# Designing a nanobody against an ABM domain-containing protein

The target was an ABM domain-containing protein from Alphaproteobacteria.

Target sequence: MTETDSSTVVHLVARLVPRPGKADELAEAITDLLPQVRAEPGCIAYIAHESRDDPGVIVMIEAWANQAALDAHAAAPAFTGLAARFDSLLTEPPTLERLTRLD

Starting nanobody, numbered sequentially along its chain: EVQLLESGGGEVQPGGSLRLSCAASGFWFSMNVMSWYRQAPGKQREWVSTIGMFGTEYYAESVKGRFTISRDNAKNTLYLQMSSLRAEDTAVYYCAKLKTFDLSNVDRPSSYDYWGQGTLVTVKP

Predicted starting complex, target first:
């Protein structure tokens, strides 16, 4: 396995669009896992927001110490448990946008 | 039904280039870790490269600097750009979908739940 530069903080935004009637369930599923994710190695920020412009839509603002930490999060029980429910909770795949800080 | 369909294989001279494609359907492509494997005659399947859900690229040491994995989530397509091809790169190349999101065992074929039919790459002697 060839390493990438894992010393750079990784920032991303994830957008989750609930199926009709699933908005409250999605929000609860996400808020229930926040303490667990925030305790994961390398989690700098993991903040759930409800969109004010698209009611029910959840927007995650995340920062991870390095790419390895984010990759480990994707395999961790909190995320894999949530992802197993995506077919029933979401109308479309989560949208992910990776970010570079300007400051 | 999950389907993975490789294309782009063929014959090439040493030092040449090829681009392999893998068209995916039946699952949320953007939410899955994808890999290329290859199998030369008489050998076991060998991991070539992996691209994570968040875009991280991993390469076997034997192909590092010569091959580039990429994905186009809008087209549900995985790519492998191969350059500086050598005789030892001759193999059937397979597209594979990882069972989980765990990247620690991408080099084990048992970690994958779906495989394409493969596309043959021949580098002439």
């Amino acid at each position: 396995m060839t390493e990438t530069d894992s010393s750079t903080v990784v920032h991303l935004v994830a957008r989750l669009v609930p199926r009709p009637g699933k908005a409250d369930e999605l929000a609860e599923a996400i808020t229930d896992l926040l303490p667990q994710v925030r305790a994961e190695p390398g989690c700098i920020a993991y903040i759930a927001h409800e969109s004010r412009d698209d009611p029910g839509v959840i927007v995650m603002i995340e920062a991870w110490a390095n790419q390895a930490a984010l990759d480990a999060h994707a395999a961790a029980p909190a995320f894999t448990g949530l992802a197993a429910r995506f077919d029933s909770l979401l109308t479309e795949p989560p949208t992910l946008e990776r970010l570079t800080r300007l400051d | 039904e999950v389907q993975l369909l490789e294309s782009g294989g063929g014959e090439v001279q040493p030092g040449g280039s090829l681009r392999l494609s893998c068209a995916a359907s039946g699952f949320w492509f953007s939410m899955n870790v994808m890999s290329w494997y290859r199998q030369a005659p008489g050998k076991q399947r060998e991991w070539v490269s992996t691209i994570g859900m968040f875009g991280t690229e991993y390469y076997a040491e034997s192909v590092k600097g010569r091959f580039t994995i990429s994905r186009d989530n809008a087209k549900n397509t995985l790519y492998l750009q191969m350059s500086s091809l050598r005789a030892e790169d001759t193999a059937v190349y397979y597209c594979a979908k990882l069972k989980t999101f765990d990247l620690s065992n991408v080099d084990r074929p048992s970690s994958y739940d779906y495989w394409g039919q493969g596309t043959l790459v021949t580098v002439k002697p």

Every structure and outcome below was computed by prediction, and none was measured.

## 1. W28Y/F54H

The first candidate replaced two of the binder's aromatic residues. Trp28, in CDR1, rested against target Phe86, Glu92 and Pro93. Phe54, in CDR2, sat among target Leu12, Leu70, Ala74 and Leu96 and made a backbone hydrogen bond to Arg98.

The candidate scored far below the starting design, which remained the incumbent. No reliable binding arrangement emerged. Smaller, more polar rings may have suited these largely nonpolar surfaces poorly, though the two effects could not be separated.

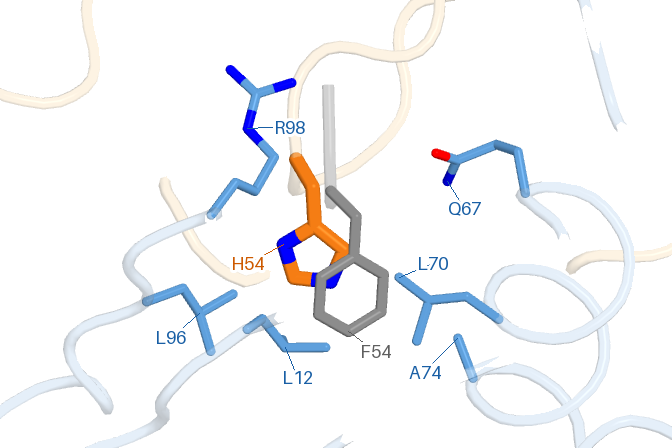
F54H laid onto the earlier design's pose near target Leu12, Leu70, Ala74 and Leu96, with the old side chain gray, the new one orange and target residues blue. These views use one predicted model apiece and draw its polar contacts as dashes; only those that persist from model to model count as bonds in the text.

## 2. E57D/F101L

Binder Glu57, in CDR2, had no lasting contact with the target, while Phe101, in CDR3, lay against the target helix at Phe79, Thr80 and Ala83.

This pair scored about level with the incumbent and was not kept. Asp57 also lacked a steady partner, and Leu101 touched target Ala74 and Phe79. Leucine apparently supplied enough hydrophobic surface to stand in for the ring.

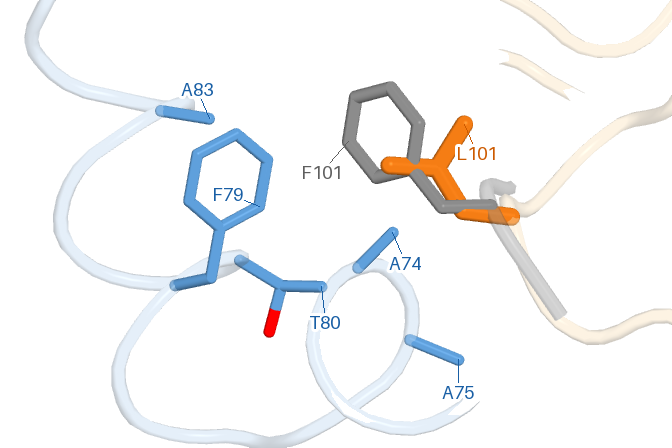
F101L beside target Ala74, Phe79, Thr80 and Ala83.

## 3. W28F

Here the only change was to binder Trp28, whose indole covered target Phe86, Glu92 and Pro93.

Phenylalanine was predicted to diminish binding sharply, and the binder could not be placed with confidence. Since the replacement was still aromatic and hydrophobic, the size and shape of tryptophan's double ring probably mattered.

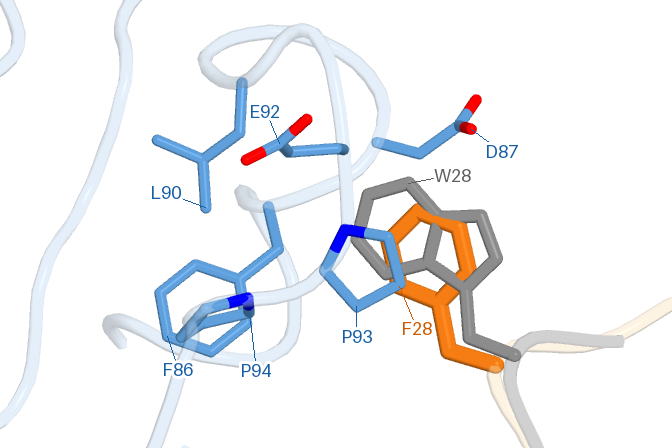
W28F with target Phe86, Glu92 and Pro93.

## 4. W28H/Y58L

Histidine replaced binder Trp28 over the same target patch, and leucine replaced Tyr58, a CDR2 residue hydrogen-bonded to target Asp71.

The candidate scored below the incumbent. His28 touched target Pro93 and Asp87, forming a hydrogen bond with the latter, but gave up Phe86 and Glu92. Leu58 made no steady contact, and binder Thr56 stopped packing against target Gln67. A new polar bond may have been poor compensation for the broad indole, although the share due to Y58L was unknown.

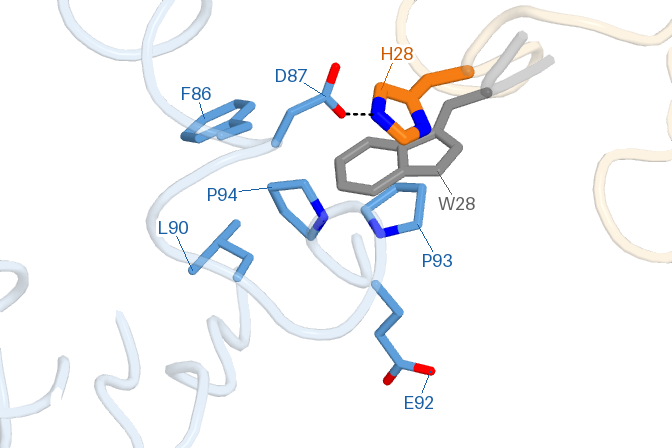
W28H near target Phe86, Asp87, Glu92 and Pro93.

## 5. Y58E/L103F

Both binder residues addressed target Asp71, Tyr58 through its hydrogen bond and Leu103, in CDR3, through packing.

Together the changes were predicted to destabilize the complex, and its geometry was left uncertain. Glutamate could have repelled Asp71, or the larger phenylalanine could have crowded it.

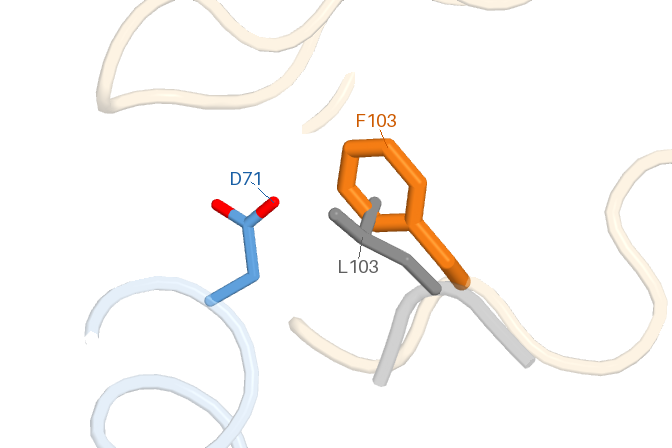
L103F next to target Asp71.

## 6. F101I

Isoleucine took the place of binder Phe101, which had contacted target Phe79, Thr80 and Ala83.

This candidate scored below the incumbent and gave no dependable picture of the interface. Leucine had been tolerated in candidate 2, so loss of aromaticity was an unlikely explanation. Isoleucine branches closer to the backbone, which may have fitted this loop or the facing helix less well.

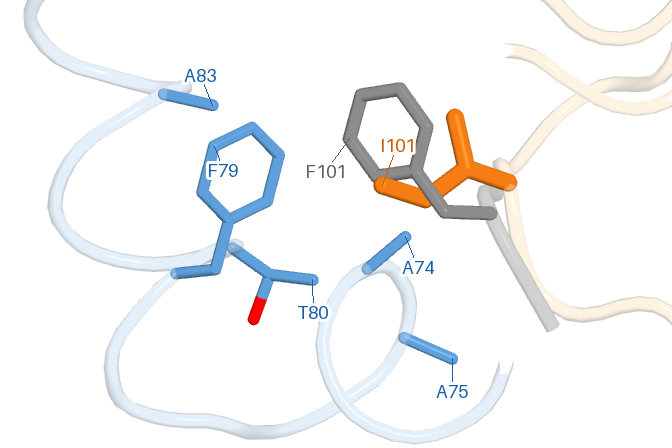
F101I facing target Phe79, Thr80 and Ala83.

## 7. T56K

Binder Thr56, in CDR2, nestled against target Gln67 and hydrogen-bonded to it.

With lysine there, the complex was predicted to be strongly destabilized. No trustworthy contacts could be read, but a long, charged side chain plausibly could not reproduce threonine's compact polar fit.

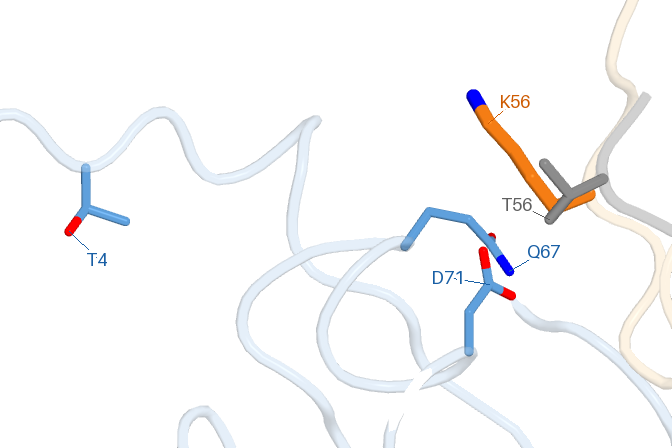
T56K with target Thr4, Gln67 and Asp71.

## 8. Y59D/L103A

Binder Tyr59, in CDR2, had no regular target partner, whereas Leu103 leaned on target Asp71.

The pair scored far below the incumbent, with no clear docking position. Alanine may have removed useful packing, or aspartate may have disturbed the nanobody's own structure around CDR2.

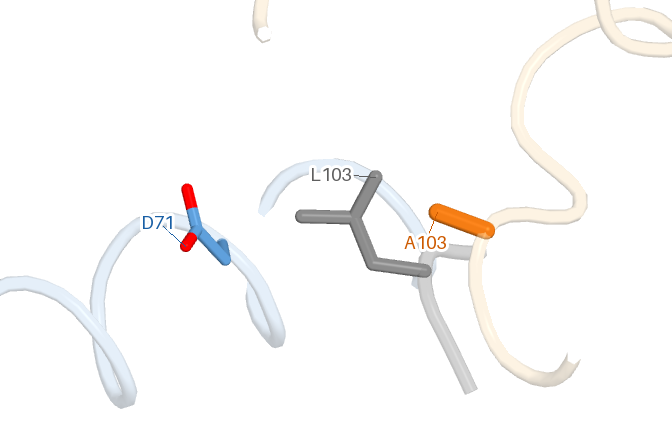
L103A laid onto the earlier design's pose, beside target Asp71.

## 9. W28F/F54M

This candidate altered binder Trp28, next to target Phe86, Glu92 and Pro93, together with Phe54, which lay among target Leu12, Leu70, Ala74 and Leu96.

Predicted binding diminished greatly, and the binder's placement was unresolved. W28F alone had already caused a large drop, so the result said little about methionine at position 54, except that it provided no rescue.

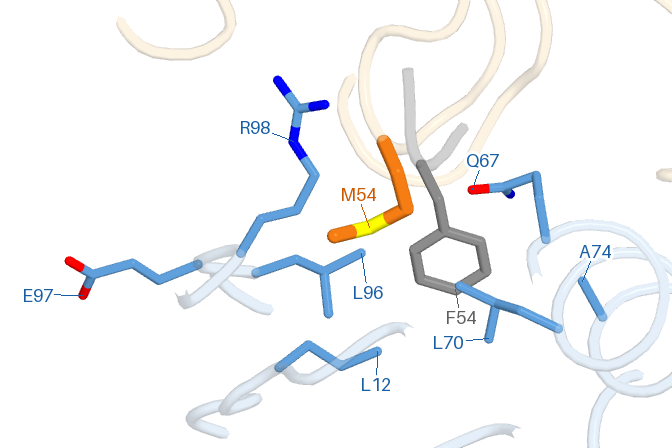
F54M among target Leu12, Leu70, Ala74 and Leu96.

## 10. M31F

Binder Met31, in CDR1, reached a hydrophobic patch formed by target Phe79, Phe86 and Pro94.

Phenylalanine was predicted to boost binding, and this candidate became the incumbent. Phe31 kept those partners and added target Ala83, while binder Phe101 lost touch with Thr80 and Ala83. A larger, rigid ring probably filled the space beside the target's phenylalanines better than flexible methionine had.

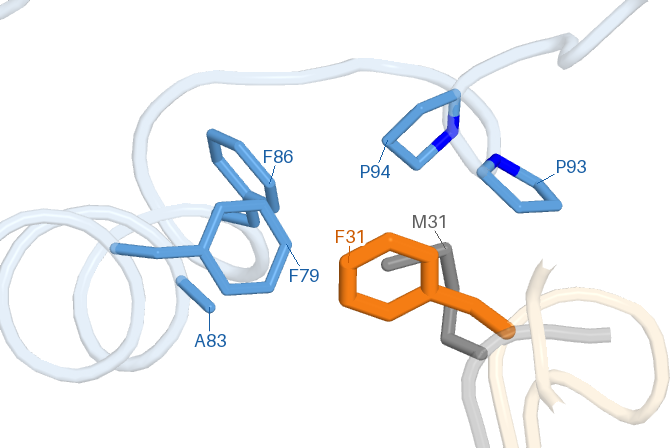
M31F against target Phe79, Ala83, Phe86 and Pro94.

## 11. R108E

On the incumbent carrying M31F, this change reversed the charge of binder Arg108, a CDR3 residue without persistent target contacts.

Predicted binding was essentially unchanged, and the incumbent stayed. Glu108 did not engage the target either, which likely explained the indifference to charge.

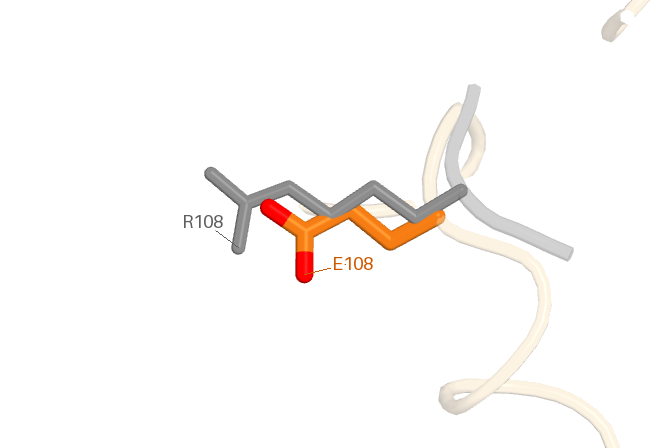
R108E, with no target residue close enough to be drawn.

## 12. S30V/T56S

Binder Ser30, in CDR1, only grazed target Pro93, while Thr56 both touched and hydrogen-bonded to target Gln67.

The candidate scored far below the incumbent. Val30 brushed target Pro93, Pro94 and Leu96. Ser56 still touched Gln67 but moved its hydrogen bond to Asp71, and binder Phe101 regained target Thr80. These modest shifts did not explain so large a drop, and neither change could be singled out.

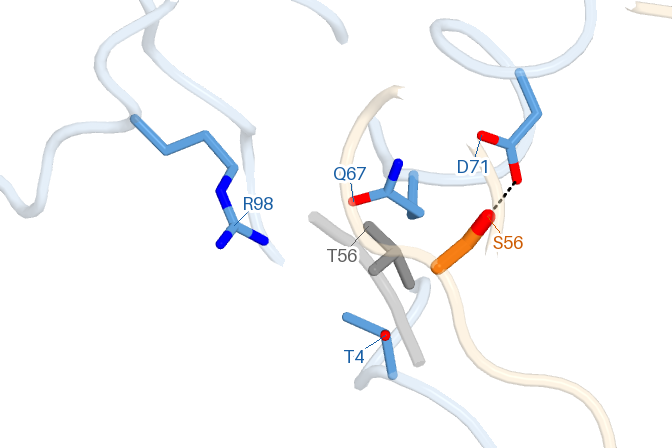
T56S near target Gln67, Asp71 and Arg98.

## 13. F31Y/F54Y

Each change added a hydroxyl to a binder ring. Phe31 contacted target Phe79, Ala83, Phe86 and Pro94, and Phe54 occupied the leucine-rich patch around target Leu70 and Leu96.

The tyrosines were predicted to destabilize the complex severely, leaving no convincing model of the interface. Burying a hydroxyl without a hydrogen-bond partner is costly, and that may have happened at either site or both.

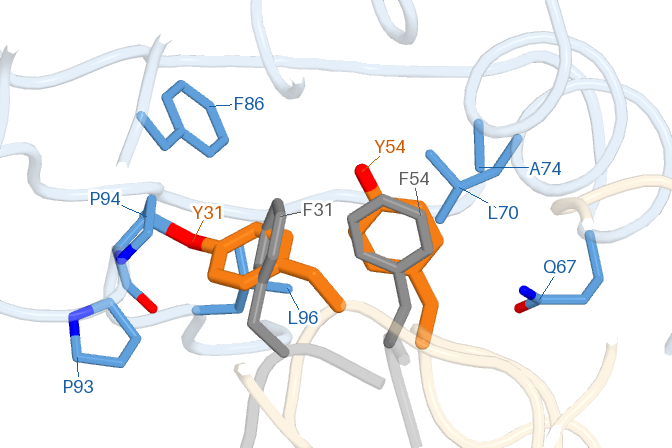
F54Y and F31Y with target Leu70, Ala74, Phe86, Pro94 and Leu96.

## 14. M53L/V106A

Binder Met53, in CDR2, touched target Phe79. Val106, in CDR3, had no consistent contact across the interface.

This candidate scored above the incumbent and replaced it, carrying both changes forward. Leu53 held Phe79 and also reached target Leu96, binder Gly55 gained a backbone hydrogen bond to target Arg98, and Ala106 remained unengaged. A snugger hydrophobic fit at position 53 was a plausible cause, but V106A could have contributed indirectly.

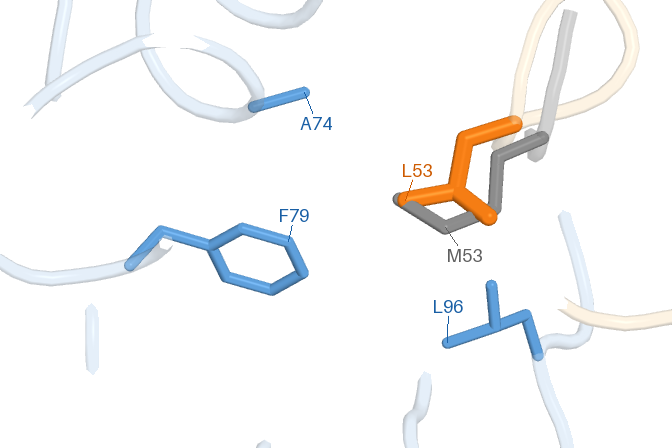
M53L beside target Ala74, Phe79 and Leu96.

## 15. Y58L/L98N

Binder Tyr58 was hydrogen-bonded to target Asp71, while binder Leu98, in CDR3, had no stable target contact.

The pair was predicted to stabilize the complex, and both changes passed into the new incumbent. Neither new side chain steadily touched the target, but other contacts shifted. Binder Thr56 gained a hydrogen bond to target Asp71, Phe54 gained a backbone hydrogen bond to target Gln67, and Phe101 recovered target Ala83. The Gly55 bond to target Arg98 disappeared, as did Thr56's packing against Gln67.

The benefit may have come from the loops resettling. Y58L had also appeared in the lower-scoring candidate 4, alongside W28H, so its own effect remained unclear.

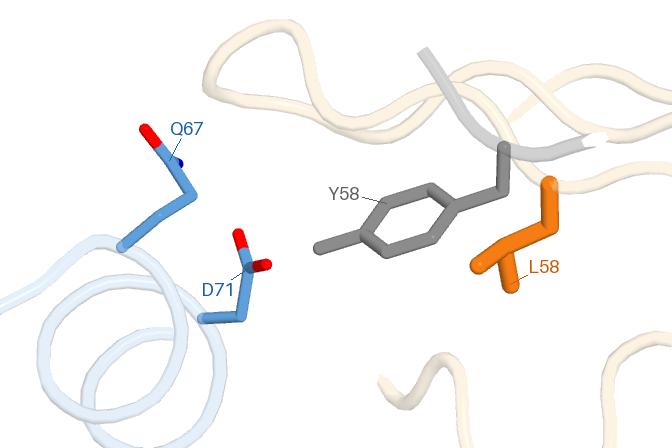
Y58L near target Gln67 and Asp71.

## 16. F31I/F101M

In the incumbent, binder Phe31 contacted target Phe79, Ala83, Phe86, Pro94 and Leu96, and Phe101 met target Ala74, Phe79 and Ala83.

Replacing both rings was predicted to diminish binding greatly, so the incumbent stood. Ile31 retained only Phe86 and Pro94, Met101 lost Ala74, and binder Leu53 lost target Leu96. Thinner hydrophobic packing was the likely reason, with the share of each change unknown.

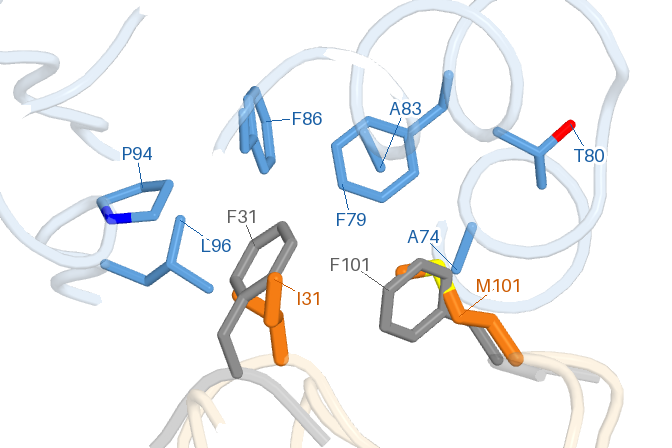
F31I and F101M with target Ala74, Phe79, Ala83, Phe86, Pro94 and Leu96.

## What this target wants from a binder

The best design was candidate 15, which carried M31F/M53L/Y58L/L98N/V106A. It scored far above the starting nanobody, and its interface was predicted with confidence.

Final sequence: EVQLLESGGGEVQPGGSLRLSCAASGFWFSFNVMSWYRQAPGKQREWVSTIGLFGTELYAESVKGRFTISRDNAKNTLYLQMSSLRAEDTAVYYCAKNKTFDLSNADRPSSYDYWGQGTLVTVKP

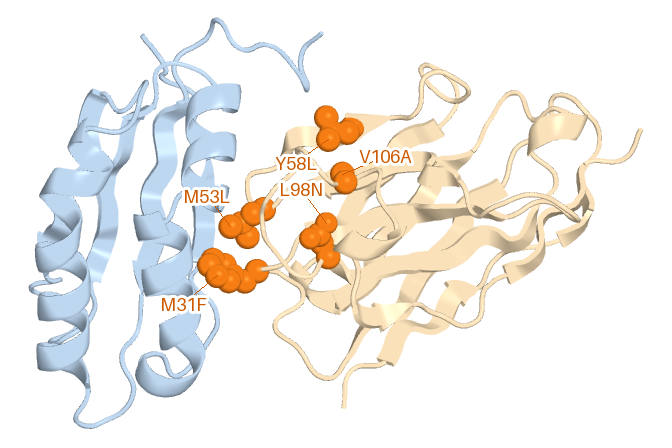
The whole final complex, with the target pale blue, the binder pale orange and the side chains that differ from the start as orange spheres.

The predictions favored broad, well-fitted hydrophobic coverage. In CDR1, that meant tryptophan at binder position 28, over target Phe86 and the Glu92 to Pro94 loop, and phenylalanine at 31, beside target Phe79 and Phe86. In CDR2, Leu53 bridged target Phe79 and Leu96, while Phe54 covered target Leu12, Leu70, Ala74 and Leu96. Every candidate that replaced Phe54 fell far behind, although each carried a second change. In CDR3, position 101 suited phenylalanine or, in the starting design, leucine.

At the polar edge, the predictions favored compact threonine at binder position 56, hydrogen-bonded to target Gln67 and Asp71. Binder Asp102 and Leu103 added packing against target Ala75 and Asp71, respectively. The Tyr58 hydrogen bond was dispensable in the final setting, and reversing the charge at 108 made little difference.

The clearest things to avoid were a smaller ring at 28, lysine at 56 and isoleucine at 101. Paired changes also cautioned, less directly, against polar rings at 31 and 54, isoleucine at 31, serine at 56 and replacing Leu103.